An isoleucine on an exposed strand lay at the heart of the binding site, offering both a backbone to pair with and a greasy side chain to cover. It belonged to the target, an AsnC family transcriptional regulator from Pseudomonadota.

Target sequence: MDELNRKMLALLQLDGRMSIADLANALKVSRATVKTRLDRLVAEGEITGFSVQLKSALSPHAVRAVMMLEIEGKPSNSLIVRLRAMPEVLAVHSTNGRWDFIVEIGTESLESFDHTIKAIRLLDSVSLSETSIKLTTHKSHA

Starting minibinder, 72 residues: HNPPRREDEVQVRVPLQDPDGQGRLVLELEVGEEEARRWRRQFREYYRAKGQAEEVARLDAAFDEAEREFRQ

Co-folded model of the target and the binder:
Amino acid sequence: MDELNRKMLALLQLDGRMSIADLANALKVSRATVKTRLDRLVAEGEITGFSVQLKSALSPHAVRAVMMLEIEGKPSNSLIVRLRAMPEVLAVHSTNGRWDFIVEIGTESLESFDHTIKAIRLLDSVSLSETSIKLTTHKSHA
Amino acid sequence: HNPPRREDEVQVRVPLQDPDGQGRLVLELEVGEEEARRWRRQFREYYRAKGQAEEVARLDAAFDEAEREFRQ
């Protein structure tokens, strides 16, 4: 990745709404150059997407949680597939400590959260769980 | 950045019973005072709707303590 692409990505991380014209002016290159480079970064997967930051009340994931799971027996691929199929599940991590899995959850409401944790507990005889609901308004960019 | 920003926010950590009684739930909150009041109301209603008055009392105690520390 060259210096021009790095600078362009840094600008977009600060303000994803920068137009092609704004980027071209800031980087001192043509609009055609910016467009070609942006298109390539998207096509090659260096840019995975764009998003908006919303107030917590407006976010589709206003309730964020980390759910730790202990599974009876050996975890199966079907468990992981089922977890990842749930829209409320943002990530699934295998761990090698006290817990077998850490599941990141985002829901729009406490009612949806309740439904989600119940559904997870019905998968493959989850033996134990602990859920941390984490609500932080600062530093939530990544 | 370890110390200073936490003093600008209401900080709550309260262990609660899962609403269905089948696990543990820990609420961790580090938000501005206005947002903390909004979440307090939402969590109070959530547990009240489930008939869990003890958990409502735990929520209230934790938020009251956190607000006292915030104002100090």

Every structure and outcome described here was predicted by a model, and none was measured in an experiment.

The binder's second strand ran alongside target residues Thr131 to Leu135, joined to them by backbone hydrogen bonds. Its first helix lay against the target's Leu110 and Asp114, and a loop reached the target's Lys118 and Arg121. Each variant was made from the working design, the best one so far, and compared with it.

## Variant 1: Asp20 and Leu29

The binder received tyrosine in place of Asp20 and histidine in place of Leu29. The loop aspartate had formed a salt bridge with target Lys118, and the strand leucine had rested on target Leu135.

Carrying both swaps, the binder was predicted to attach less firmly. No reliable pose emerged. The loss of a charge pair or the added polarity beside a leucine could have been responsible.

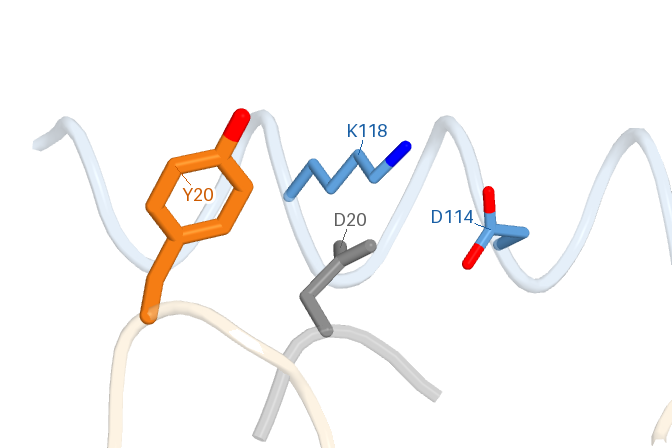
Tyrosine (orange) in place of Asp20 (gray), overlaid on the earlier pose, with target Asp114 and Lys118 in blue. Throughout, dashed lines are the polar contacts of just the one model drawn; the text goes by what most predictions agree on, which may be fewer bonds.

## Variant 2: Arg24 and Leu27

The binder's strand took glutamine in place of Arg24, whose backbone had bonded to target Thr131, and lysine in place of Leu27, which had touched target Ile133.

The model suggested that the pair hindered recognition of the target, and it could not place the binder with confidence. A charge beside isoleucine was a plausible cost, though neither swap was tested alone.

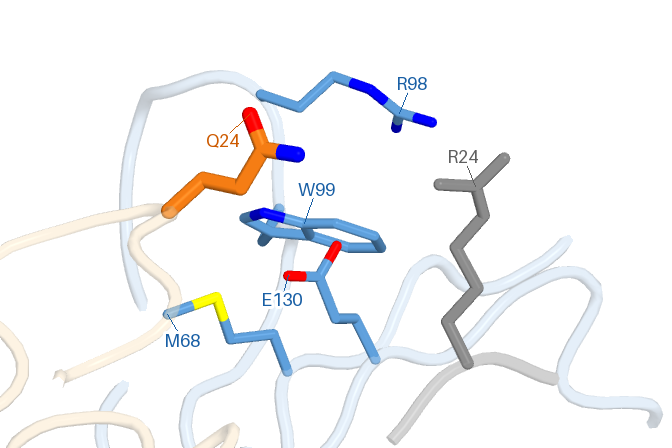
Glutamine in place of Arg24, overlaid on the earlier pose, with target Met68, Arg98, Trp99 and Glu130.

## Variant 3: Leu29

Tyrosine in place of Leu29 altered a binder strand residue that had leaned on target Leu135.

The predicted grip was looser than before, and the pose uncertain. Like the earlier histidine, tyrosine brought a rigid ring with a polar group, which may have fitted less well than an aliphatic chain.

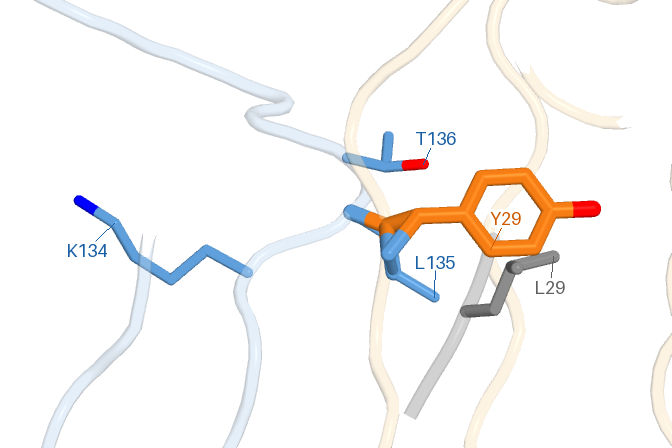
Tyrosine in place of Leu29, beside target Lys134, Leu135 and Thr136.

## Variant 4: Phe43

The binder's helix received tyrosine in place of Phe43, whose ring had covered target Leu110 and Ile133.

The computed outcome was a loss of binding, with no dependable pose. The swap added only a hydroxyl, which was probably costly to bury among side chains unable to hydrogen-bond with it.

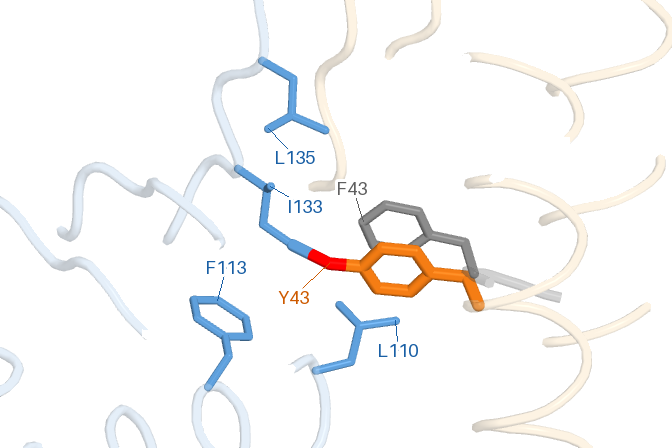
Tyrosine in place of Phe43, among target Leu110, Phe113, Ile133 and Leu135.

## Variant 5: Leu25

Aspartate in place of Leu25 changed a binder strand residue that had nestled against target Phe113 and Ile133.

In the prediction, this looked like a worse binder than the working design. Its contacts were unresolved, but aspartate gives up water reluctantly and forms strands poorly, and either trait could have mattered.

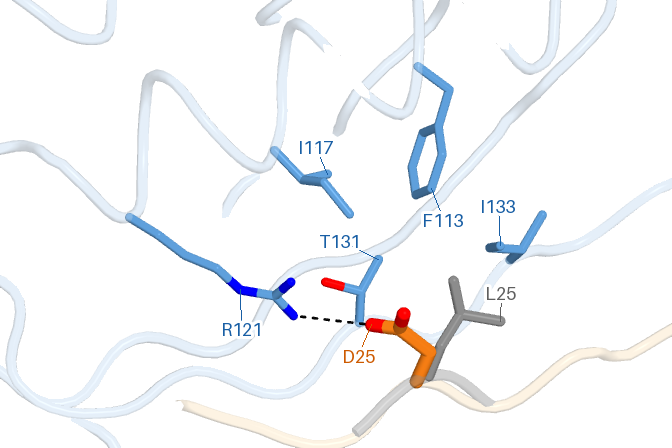
Aspartate in place of Leu25, near target Phe113, Ile117 and Ile133.

## Variant 6: Glu9 and Phe43

The binder took proline in place of Glu9, a loop residue that had grazed target Thr137, and tyrosine in place of Phe43, over target Leu110 and Ile133.

The variant probably bound worse, according to the model, and found no convincing pose. The tyrosine had already been unfavorable alone, so little could be learned about the proline.

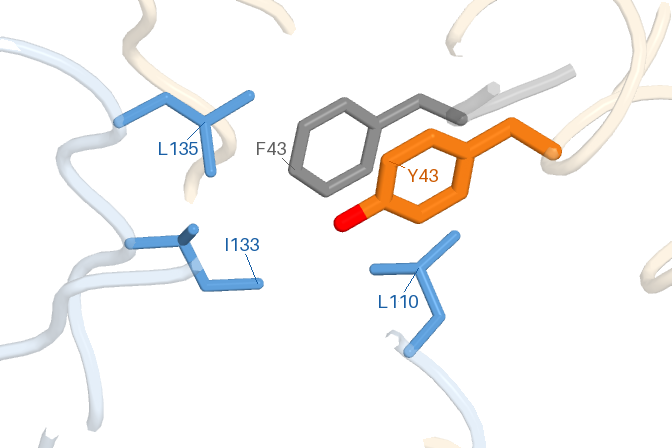
Tyrosine in place of Phe43, facing target Leu110, Ile133 and Leu135.

## Variant 7: Leu27 and Phe43

Alanine in place of Leu27 came with tryptophan in place of Phe43. Both original binder residues had touched target Ile133, and the phenylalanine also met target Leu110.

With these swaps, the binder was expected to hold less firmly. Its placement was unclear. Shrinking one side chain while enlarging another may have left both a hollow and a crowded spot around the isoleucine.

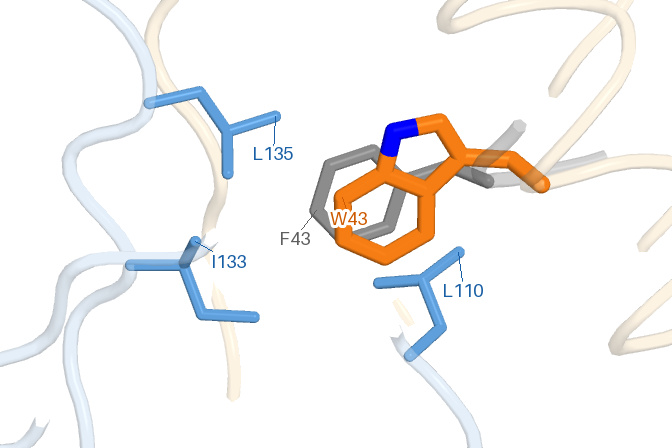
Tryptophan in place of Phe43, with target Leu110, Ile133 and Leu135.

## Variant 8: Trp39

The binder's helix took leucine in place of Trp39, which had spanned target Ala62, Val63 and Leu135.

The model suggested that this impaired recognition, and it offered no trustworthy pose. Leucine kept the position hydrophobic but probably could not cover the same surface as the broad indole ring.

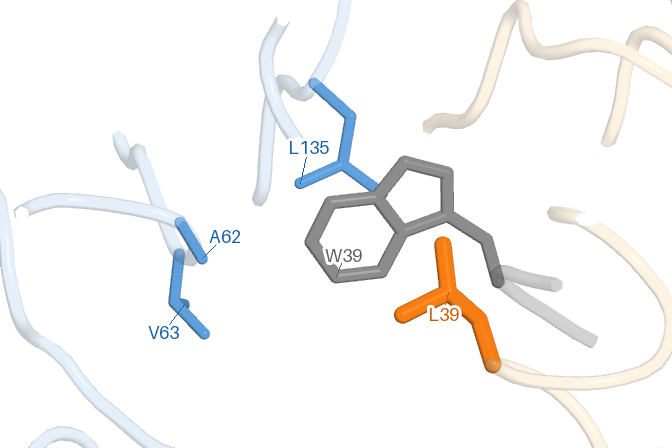
Leucine in place of Trp39, near target Ala62, Val63 and Leu135.

## Variant 9: Leu25 and Val31

The binder's strand received asparagine in place of Leu25 and tryptophan in place of Val31. The leucine had met target Phe113 and Ile133, and the valine target Leu135, Thr136 and Thr137.

The modelled grip was looser, with no settled pose. Asparagine, like aspartate before it, may have been too polar, although the bulky tryptophan could equally have contributed.

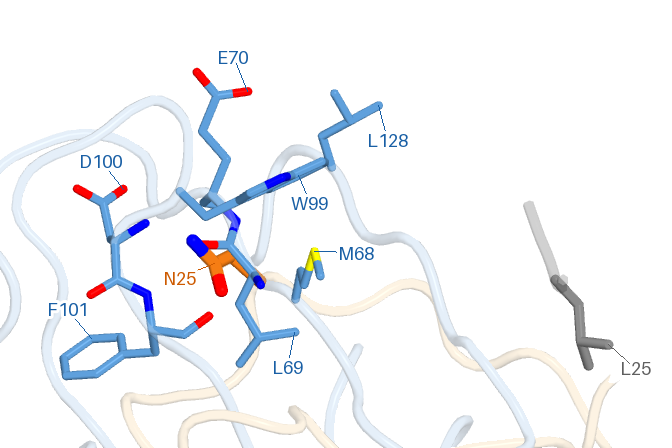
Asparagine in place of Leu25, overlaid on the earlier pose, with target residues including Met68, Trp99, Phe101 and Leu128.

## Variant 10: Phe43 and Lys50

The binder's helix took methionine in place of Phe43, over target Leu110 and Ile133, and leucine in place of Lys50, the salt-bridge partner of target Asp114.

The predicted outcome was weaker binding, and the new contacts could not be established. A flat ring and a charge pair had been removed together, so either might have accounted for it.

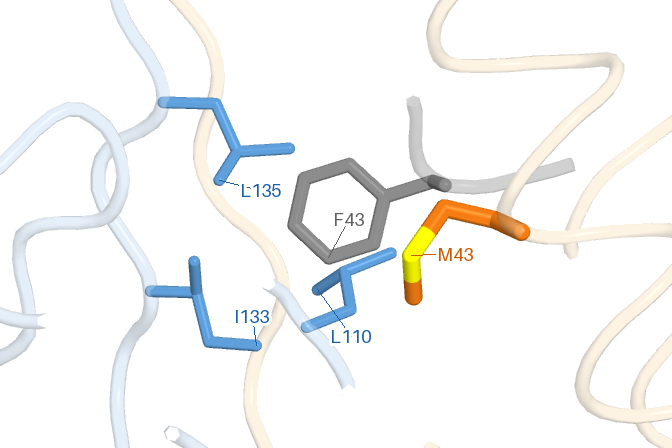
Methionine in place of Phe43, beside target Leu110, Ile133 and Leu135.

## Variant 11: Glu28 and Val31

The binder's strand received aspartate in place of Glu28 and lysine in place of Val31. The glutamate had paired with the target backbone and formed a salt bridge with target Lys134, while the valine had lain along target Leu135 to Thr137.

The variant looked like a poorer binder to the model, which left its pose in doubt. Aspartate may have been too short, or lysine unwelcome beside a stretch already bearing lysines. The starting sequence remained the working design.

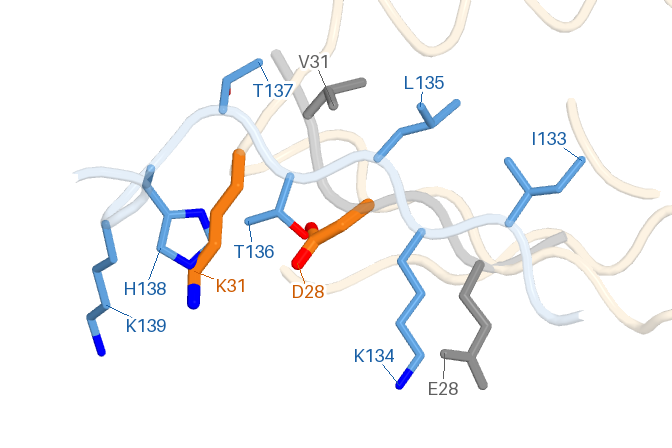
Aspartate in place of Glu28 and lysine in place of Val31, overlaid on the earlier pose, along target Ile133 to Lys139.

## Variant 12: Tyr46

The binder's helix took tryptophan in place of Tyr46, which had touched target Leu110 and Asp114 and hydrogen-bonded to the latter.

By the model's estimate, this variant probably bound far better, and it became the working design. Tryptophan kept those contacts, including the hydrogen bond, and also reached target Phe113. The larger ring seemed to fill the hydrophobic patch more fully while still offering a donor to the aspartate.

Elsewhere, binder Gln22 met target Arg121 and binder Trp39 met target Leu110. Binder Asp18 and Leu25 lost their packing against target Arg121 and Phe113, respectively, and binder Asp20 lost its salt bridge.

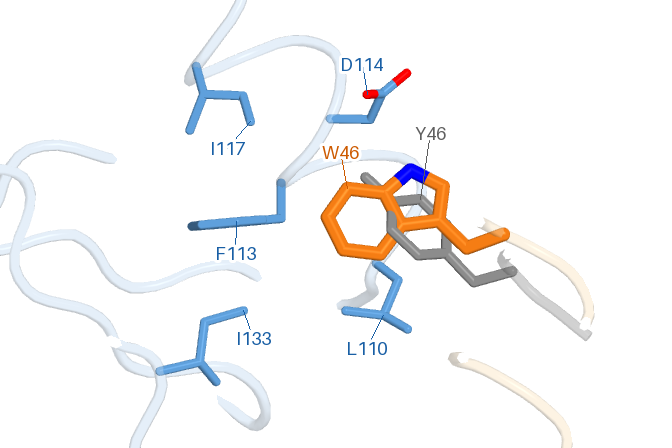
Tryptophan in place of Tyr46, with target Leu110, Phe113, Asp114, Ile117 and Ile133.

## Variant 13: Gln22 and Trp46

The binder received glutamate in place of Gln22, a loop residue resting on target Arg121, and tyrosine in place of Trp46, which had touched target Leu110, Phe113 and Asp114.

Carrying these swaps, it was predicted to attach far less firmly. The glutamate only brushed target Arg121 and Ser129, and the tyrosine fell short of target Phe113, although binder Leu25 regained that contact. Given the preceding variant, losing tryptophan was the likely main cause.

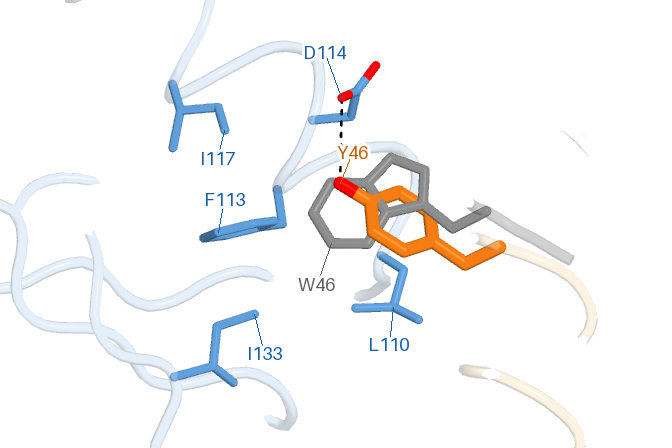
Tyrosine in place of Trp46, near target Leu110, Phe113 and Asp114.

## Variant 14: Val31

Histidine in place of Val31 changed a binder strand residue that now lay against target Thr136.

The model suggested that the swap hindered recognition. Yet histidine touched target Leu135, Thr136 and Thr137 and hydrogen-bonded to the backbone of Leu135 and Thr136. These added contacts did not explain the result, and valine stayed.

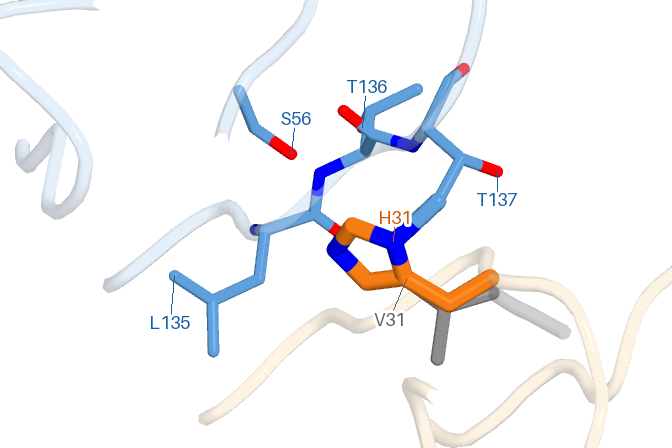
Histidine in place of Val31, with target Ser56, Leu135, Thr136 and Thr137.

## Variant 15: Glu9 and Lys50

The binder took tyrosine in place of both Glu9 and Lys50. The glutamate had hydrogen-bonded to target Thr137, and the lysine had paired with target Asp114 while lying near the like charge of target Lys118.

The computed grip was about as tight as before, and neither swap was kept. Binder Tyr9 only skimmed target Thr137 and His138, whereas binder Tyr50 touched and hydrogen-bonded to target Asp114 and Lys118. New bonds and reduced repulsion may have roughly repaid the interactions given up.

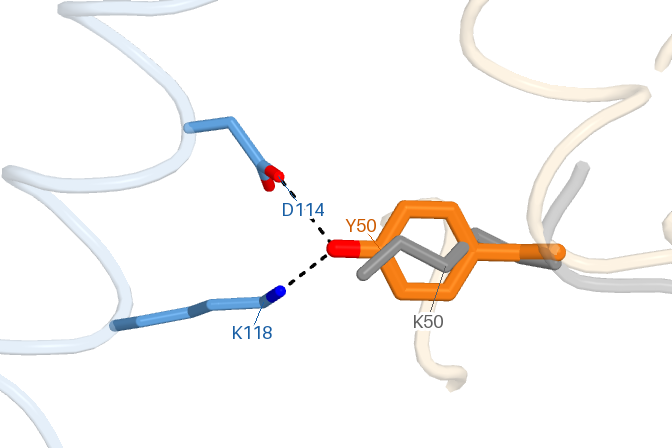
Tyrosine in place of Lys50, beside target Asp114 and Lys118.

## Variant 16: Arg24 and Val26

The binder's strand received proline in place of Arg24 and threonine in place of Val26. The arginine had touched target Glu130, and its backbone had bonded to target Thr131. The valine's backbone had bonded to target Thr131 and Ile133.

The predicted outcome was a gain in binding, and both swaps entered the working design. The new residues made the same contacts as the old, while binder Asp20 recovered its salt bridge with target Lys118. Proline may have steadied the junction of loop and strand, and threonine, branched like valine, suits strands. Neither could be credited alone.

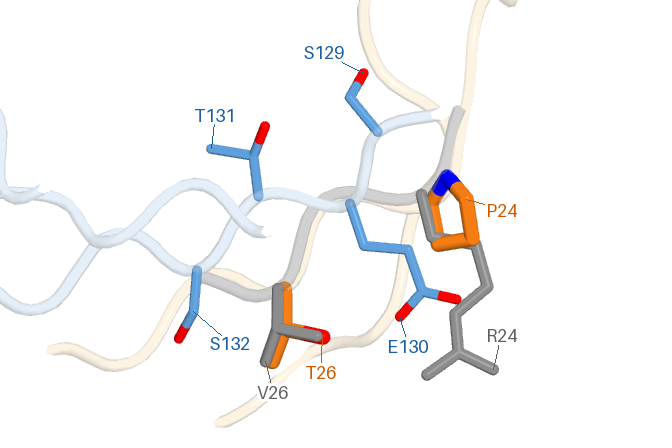
Proline in place of Arg24 and threonine in place of Val26, along target Ser129 to Ser132.

## Variant 17: Glu9 and Gly23

The binder's loops took tyrosine in place of Glu9, which had hydrogen-bonded to target Thr137, and aspartate in place of Gly23, which had scarcely reached target Arg121 and Ser129.

As modelled, the variant looked like neither a better nor a worse binder, and the working design stood. The tyrosine rested on target Thr137, while the aspartate formed a salt bridge with target Arg121 and a hydrogen bond with target Ser129. Binder Gln22 lost its hold on that arginine, so gains and losses may have cancelled.

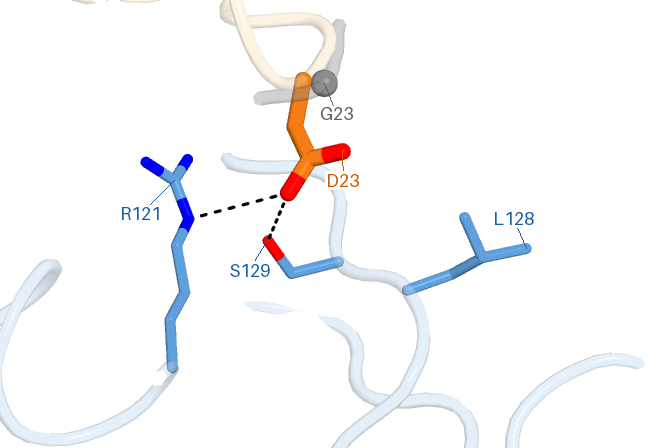
Aspartate in place of Gly23, near target Arg121, Leu128 and Ser129.

## What the predictions favored

The best design carried proline in place of Arg24, threonine in place of Val26 and tryptophan in place of Tyr46, and was predicted to bind far better than the starting one.

Final sequence: HNPPRREDEVQVRVPLQDPDGQGPLTLELEVGEEEARRWRRQFREWYRAKGQAEEVARLDAAFDEAEREFRQ

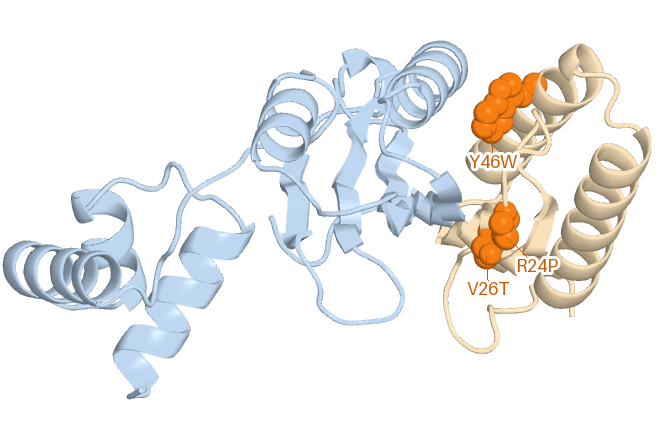
The final complex, with the target pale blue, the binder pale orange and the changed side chains as orange spheres.

The predictions favored a binder strand paired with target Thr131 to Thr137 through positions 24, 26, 28 and 30, with proline and threonine together at the first two. Between and beside these, the aliphatic Leu25, Leu27, Leu29 and Val31 covered the target strand. On the binder's helix, the preference was for aromatic rings: Trp39, Phe43 and especially Trp46, which reached target Phe113 while bonding to target Asp114.

At the rim, binder Asp18, Asp20 and Lys50 met opposite charges, but variants adding polar contacts there brought no clear predicted gain. The predictions argued against polar or charged side chains at the strand's aliphatic positions, a smaller residue at binder position 39 and a hydroxyl on binder Phe43, though much of the evidence on the strand came from paired swaps.